The target is a type II secretion system protein from Campylobacterota.

Target sequence: MHRQAILTQLGYSVSENTIAQLERVIANTVGFEHIEKHLITLHDALKPLHSFVALSSNKDYFKIKNEAHGDELIDEVNAIIAKWAEKYKVTLEKVPNKHTYYVIAYK

Starting nanobody (VHH), numbered sequentially along the chain: QLQLVESGGGLVQAGGSLRLSCTASGSTNSAGWFRQGPGKEREFVAVISGDGSTTYYVDSVKGRFTISRDNAKNTLYLQMNSLKSEDTAVYYCAANRKEDDRYHTYWGKGTRVTVSS

Structure prediction before any mutation:
Amino acid sequence: MHRQAILTQLGYSVSENTIAQLERVIANTVGFEHIEKHLITLHDALKPLHSFVALSSNKDYFKIKNEAHGDELIDEVNAIIAKWAEKYKVTLEKVPNKHTYYVIAYK
Amino acid sequence: QLQLVESGGGLVQAGGSLRLSCTASGSTNSAGWFRQGPGKEREFVAVISGDGSTTYYVDSVKGRFTISRDNAKNTLYLQMNSLKSEDTAVYYCAANRKEDDRYHTYWGKGTRVTVSS
């Protein structure tokens, strides 16, 4: 259903465990109803740049992972993520020493 | 429809403290505080998970503000210490609530905080 569609679009297998993980992540994200479709669109836009949206099991938030190849593309993808967050009013928290961002809330 | 009511705002001198409260008309999942300063867009301040176990803060308030909740009272708190003029804003609480199979976001009407120098 709705949860299955989100998991499939993010490249996850649908199971009781992935549904439960997704449920915790959605529950933690204030304003997720305003972020959902933009996050999926971002995921699809980042795929050609070796970057993606994922579930974090340790923090129970969505994360955006920048795994672009080379420093110039890394900087370009970081800029895309920052502009996306500003445009759609998303609060991000960057993981120290990584090109990874937690999706905290809609503001 | 869930209702959120903020209280505890007021005028305070820089360096002072205030405690904001947000009482919900029912249970909520994650909840948070946001603020809108004069001539600015609303910005994130702090968020707390439904069970209270996980919190996040904007960098400018870390170490000074503490978010907490009392689920028995359906009440969210923001303890604001070492207040600065930059903290002057209308403070809003917001909460997620699962209704059927979807989460909806509810907002309070805000409480004004003015920090004088």

All structures and binding effects described here are computed predictions, not laboratory measurements.

## Step 1: V47I + N96S

Binder V47 only grazes target V30, Y61 and I104, while binder N96 hydrogen-bonds to the backbone of target T29 and G31 and rests against V30. What happens when one grows and the other shrinks?

Result: Predicted affinity is lower, so the starting design remains the baseline. I47 packs against target V30, but S96 makes neither hydrogen bond, and binder T105 stops packing against target G31. Serine may be too short to reach the backbone, though the paired swaps leave the cause open.

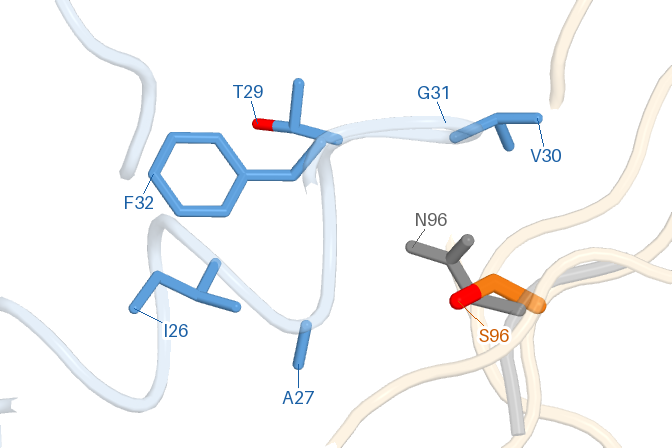
N96S near target T29, V30 and G31, with the old side chain gray, the new one orange and target residues blue. Only one of the repeated predictions is pictured each time, with dashes for its possible hydrogen bonds; a bond that most other predictions lack is treated as absent in the text.

## Step 2: S30E

Binder S30 hydrogen-bonds to the backbone of target A27 and N28 and lies against N28. How does a longer, charged side chain fare here?

Result: The design ranks far lower. No reliable binding arrangement emerges, so its contacts are unknown. Glutamate is probably too large for a spot so close to the target backbone.

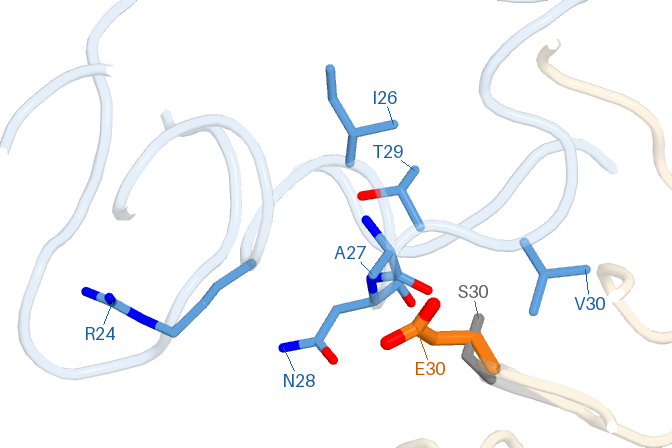
S30E overlaid on the earlier design's pose, near target A27, N28 and T29.

## Step 3: V47E

Binder V47 sits at the fringe of target V30, Y61 and I104. What does an acid do among these neighbors?

Result: The swap is predicted to impair binding severely. The nanobody cannot be placed with confidence. A likely reason is the cost of stripping water from a charge beside a largely nonpolar surface.

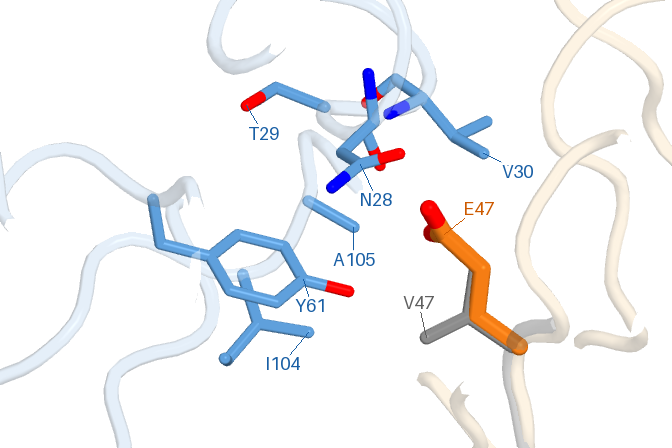
V47E overlaid on the earlier design's pose, near target V30, Y61 and I104.

## Step 4: N96V + T105G

Binder N96 bonds to the backbone of target T29 and G31, and binder T105 bonds to target G31 and E33. Can valine and glycine take their places?

Result: Predicted affinity is much lower, and the bound position is uncertain. Neither replacement offers side-chain hydrogen bonds, which suggests that this target loop needs polar partners. The share of each swap is unknown.

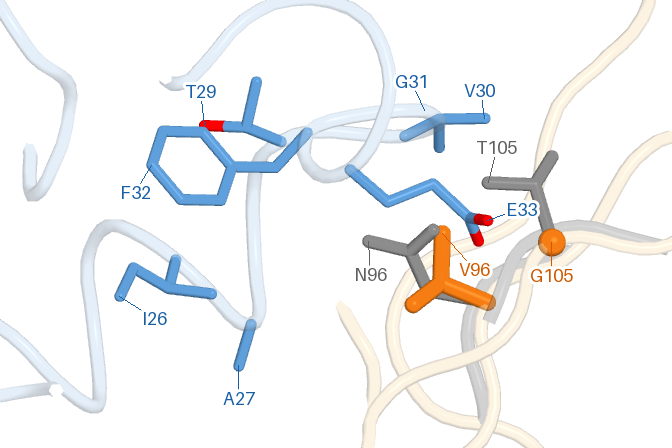
N96V + T105G overlaid on the earlier design's pose, near target T29, G31 and E33.

## Step 5: S30A + K98I

Binder S30 bonds to the backbone of target A27 and N28. Binder K98 forms a salt bridge with target E23 but also lies near the positive R3. What follows when both become nonpolar?

Result: The design ranks higher and becomes the baseline. A30 makes a backbone-to-backbone hydrogen bond with target A27 and still touches N28, while I98 packs against target I26 and A27. Binder Y103 shifts from target E23 and A27 toward R3 and F32. Nonpolar packing and relief from charge repulsion plausibly outweigh the lost salt bridge, but either swap could be responsible.

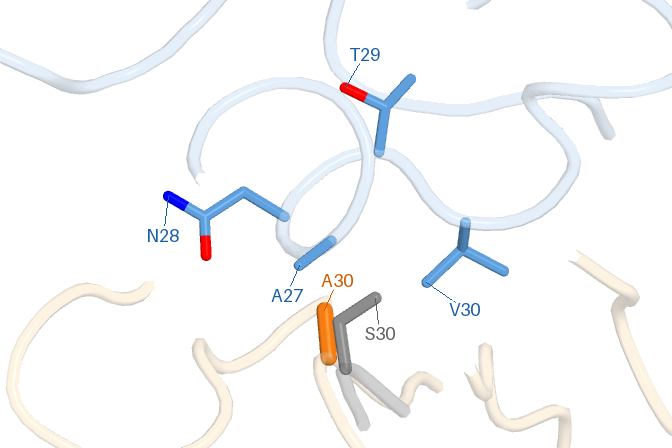
S30A beside target A27, N28, T29 and V30.

## Step 6: A30W + R102D

Binder A30 sits against target A27 and N28, and binder R102 only brushes target R3. What comes of adding bulk at one site and reversing charge at the other?

Result: Predicted affinity is far lower, with no dependable model of the complex. Tryptophan may crowd the target backbone, as suspected for glutamate, although R102D could also contribute.

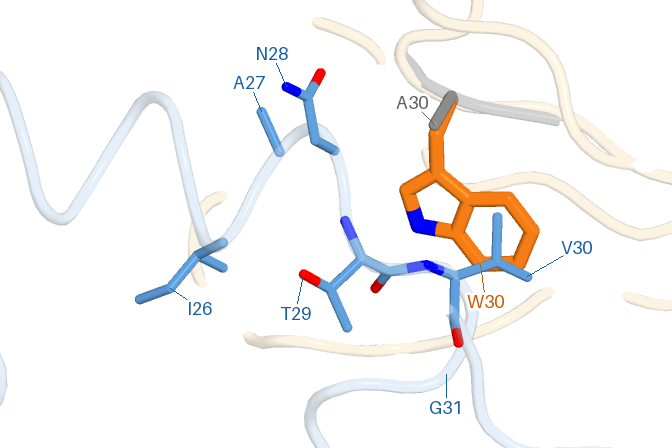
A30W overlaid on the earlier design's pose, near target A27, N28 and T29.

## Step 7: A31M + Y103W

Binder A31 scarcely reaches target V30. Binder Y103 hydrogen-bonds to target H2 and E36 and lies against H2, R3, I26, F32 and E33. How do two larger side chains fare?

Result: The pair is predicted to improve binding and joins the baseline. W103 keeps those packing partners and the E36 bond, and adds packing with target I6 and E36. M31 remains marginal, and a backbone bond to target R3 passes from binder D101 to D100. The broader ring may help, but these contacts do not establish which swap matters.

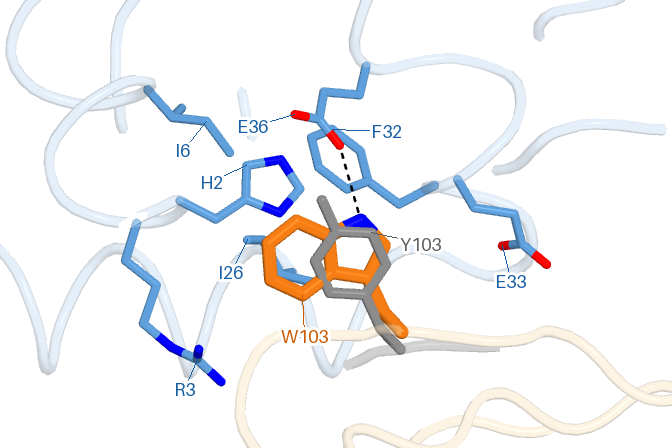
Y103W among target H2, R3, I6, I26, F32, E33 and E36.

## Step 8: T105R

Binder T105 fits against target G31, bonds to its backbone, and bonds to target E33 through both backbone and side chain. What does arginine do next to that glutamate?

Result: The design ranks far below the baseline and has no trustworthy bound arrangement. Short, well-aligned hydrogen bonds seem to matter more here than an opposite charge on a long side chain.

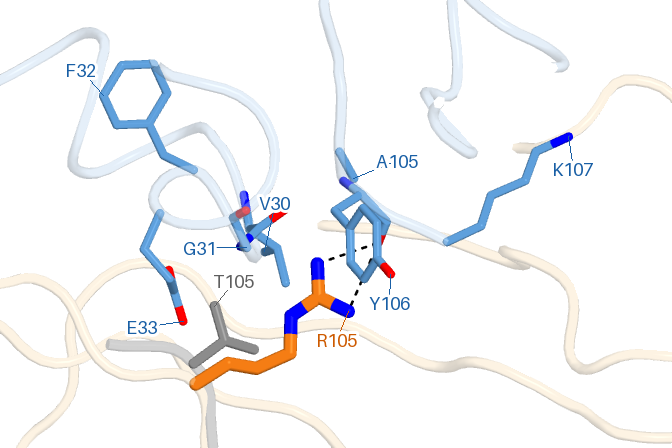
T105R near target G31, F32 and E33.

## Step 9: D100G

Binder D100 contacts target R3 through a backbone hydrogen bond. What happens when its side chain is removed?

Result: Predicted affinity is higher, and the swap is carried forward. G100 keeps the bond, while binder W103 loses its packing with target E36. The contacts do not explain the gain; glycine may let the binder loop adopt a less strained shape.

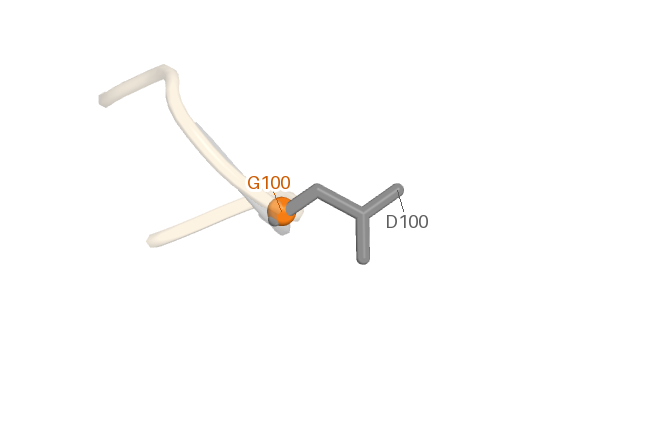
D100G, with no target residue close enough to be drawn.

## Step 10: A30Y + Y56L

Binder A30 adjoins target A27 and N28, while binder Y56 lies against target Y61, E93 and I104. What if one position gains a ring and the other loses one?

Result: The pair is predicted to impair binding greatly, and the nanobody's placement is unresolved. Crowding at binder position 30 would fit the earlier steps, though losing the ring at 56 may add to the cost.

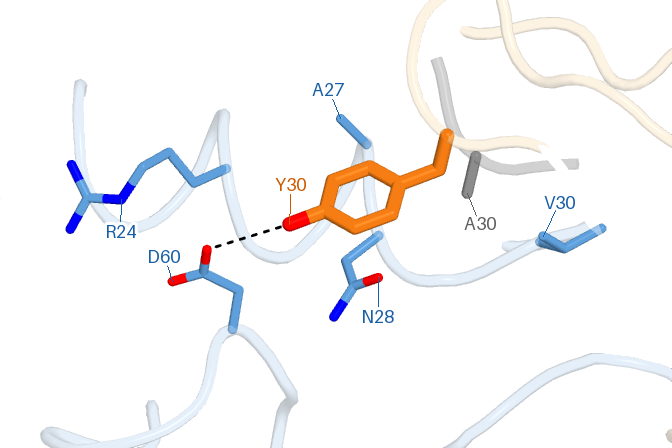
A30Y near target R24, A27 and N28.

## Step 11: Y56D + N96Q

Binder Y56 covers target Y61, E93 and I104. Binder N96 now bonds to the backbone of target I26, A27 and T29 and touches V30. How do an acid and a longer amide compare?

Result: The design ranks lower. D56 gives up the ring's packing and puts a negative charge near target E93. Q96 retains the bonds to target I26 and T29 and packs against A27, T29 and V30. Y56D looks the likelier cause, but it is not tested alone.

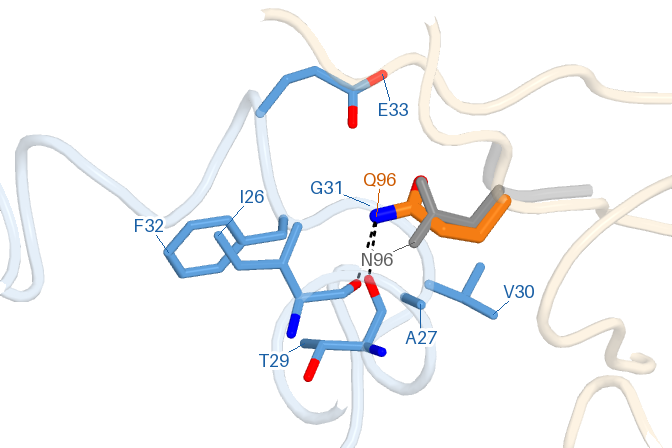
N96Q beside target I26, A27, T29 and V30.

## Step 12: I98D + W103R

Binder I98 touches target I26 and A27, and binder W103 spans a patch including target R3, I6, I26 and F32. What do charges do at these positions?

Result: Predicted affinity is much lower. D98 finds no lasting contact, and R103 touches target I26 but sits near the like-charged R3. Binder G100 and D101 also lose backbone bonds to target R3 and H2. Lost packing and repulsion probably unsettle the loop together.

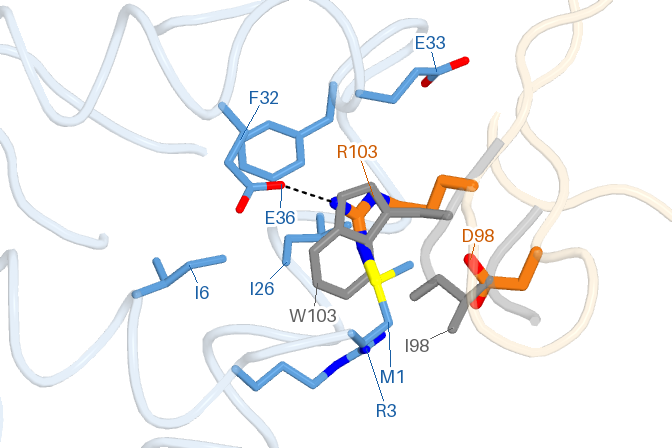
I98D + W103R near target R3, I6, I26 and F32.

## Step 13: I98L

Binder I98 rests on the target helix at I26 and A27. Does it matter where the side chain branches?

Result: Leucine is predicted to impair binding. L98 leaves that patch and only skims target R3 and E23, while binder G100 and D101 again lose their backbone bonds to the target. Despite some new contacts elsewhere, a nonpolar residue apparently needs a matching shape here.

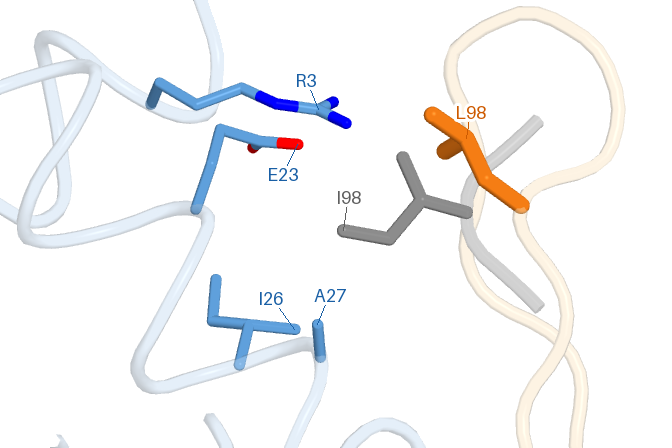
I98L near target R3, E23, I26 and A27.

## Step 14: A94V + D101P

Binder A94 hardly meets target V30. Binder D101 packs and hydrogen-bonds with target H2 and forms a salt bridge with R3. What do valine and proline change?

Result: The variant ranks lower. V94 packs against target V30, but P101 offers only a backbone bond to target R3, and binder T105 loses a bond to target E33. The lost polar contacts likely outweigh the extra packing.

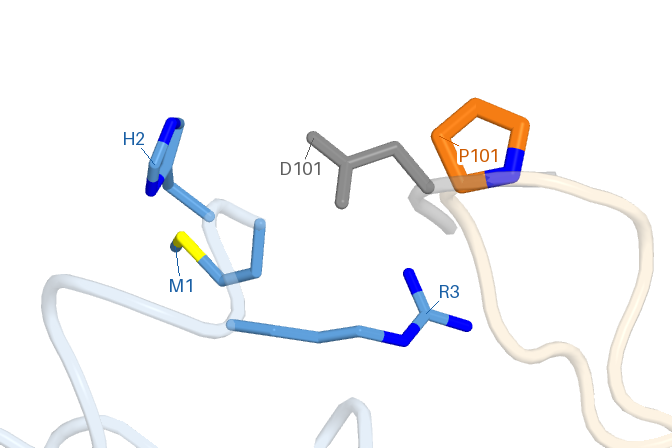
D101P beside target M1, H2 and R3.

## Step 15: Y56F

Binder Y56 lies across target Y61, E93 and I104. How much does its hydroxyl matter?

Result: Predicted affinity is about the same, and the baseline keeps tyrosine. F56 retains those partners and also reaches target Y102, suggesting that the ring does the work.

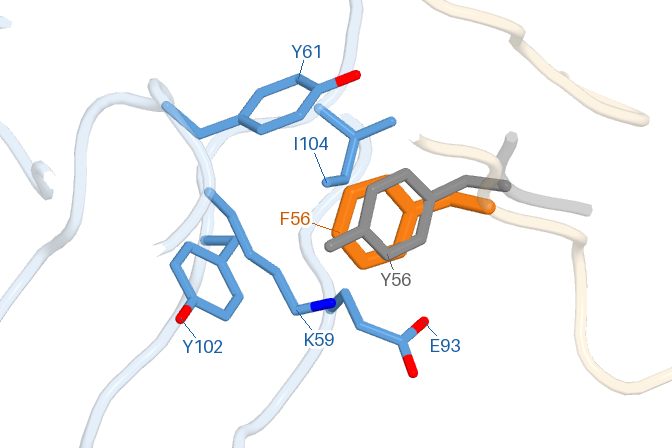
Y56F among target Y61, E93, Y102 and I104.

## Step 16: W103S

Binder W103 touches target H2, R3, I6, I26, F32 and E33 and bonds to E36. What happens with a small serine instead?

Result: The ranking is essentially unchanged, and tryptophan stays. S103 makes only faint contact with target I26, F32 and E33, while binder R102 gains packing and a hydrogen bond with target H2. That may compensate, but the ring's many contacts evidently overstate the need for it.

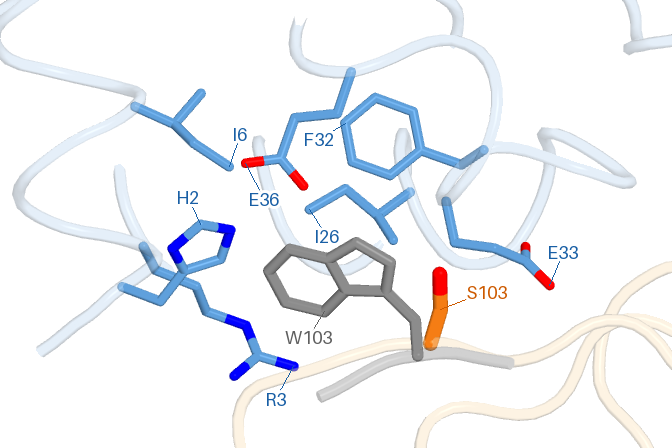
W103S near target H2, I26, F32 and E33.

## Step 17: A94R + D101Y

Binder A94 is just within reach of target V30, and binder D101 engages target H2 and R3. How do larger residues fare at both sites?

Result: Predicted affinity is lower. R94 packs against target V30 and bonds to the backbone of target Y106, but Y101 has only a backbone bond to target R3. As with proline, losing aspartate's salt bridge and H2 contacts is a plausible cause, though both variants also enlarge position 94.

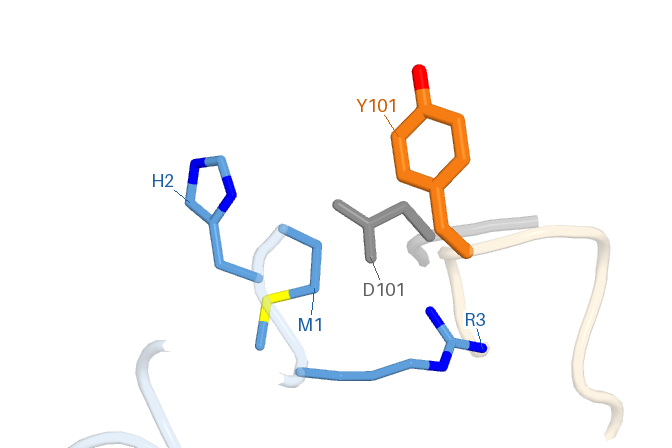
D101Y beside target M1, H2 and R3.

## What does this target want?

The best design carries S30A + A31M + K98I + D100G + Y103W. It ranks far higher than the start, and its interface is predicted with confidence.

Final sequence: QLQLVESGGGLVQAGGSLRLSCTASGSTNAMGWFRQGPGKEREFVAVISGDGSTTYYVDSVKGRFTISRDNAKNTLYLQMNSLKSEDTAVYYCAANRIEGDRWHTYWGKGTRVTVSS

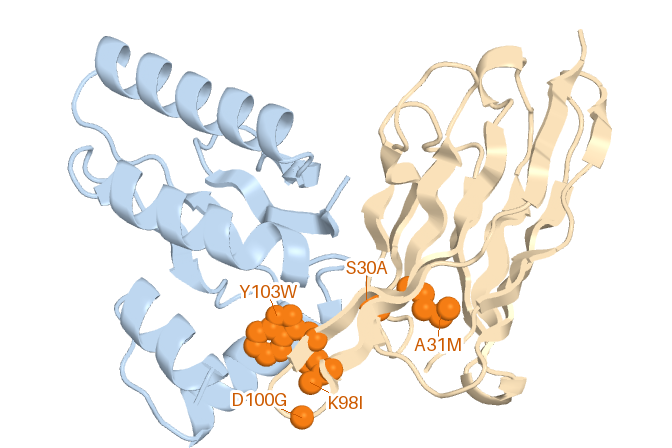
The final complex, with the target pale blue, the binder pale orange and side chains that differ from the start as orange spheres.

The predictions favor a close fit along target I26 to E33: a small residue such as alanine at binder position 30, isoleucine at 98, and the short hydrogen-bonding side chains of N96 and T105. Nearby, binder F34, F44, V47 and an aromatic ring at 56 cover the surface around target V30, Y61 and I104, although F34 and F44 are never varied.

Toward target H2 and R3, the predictions favor glycine at binder position 100 and, less certainly, aspartate at 101. Binder position 103 accepts tryptophan or serine about equally.

The clearest things to avoid in the binder are glutamate at 30 or 47, leucine at 98 and arginine at 105. Paired swaps also argue against large rings at 30, acids at 56 or 98, losing the amide at 96, and a positive charge at 103 beside target R3.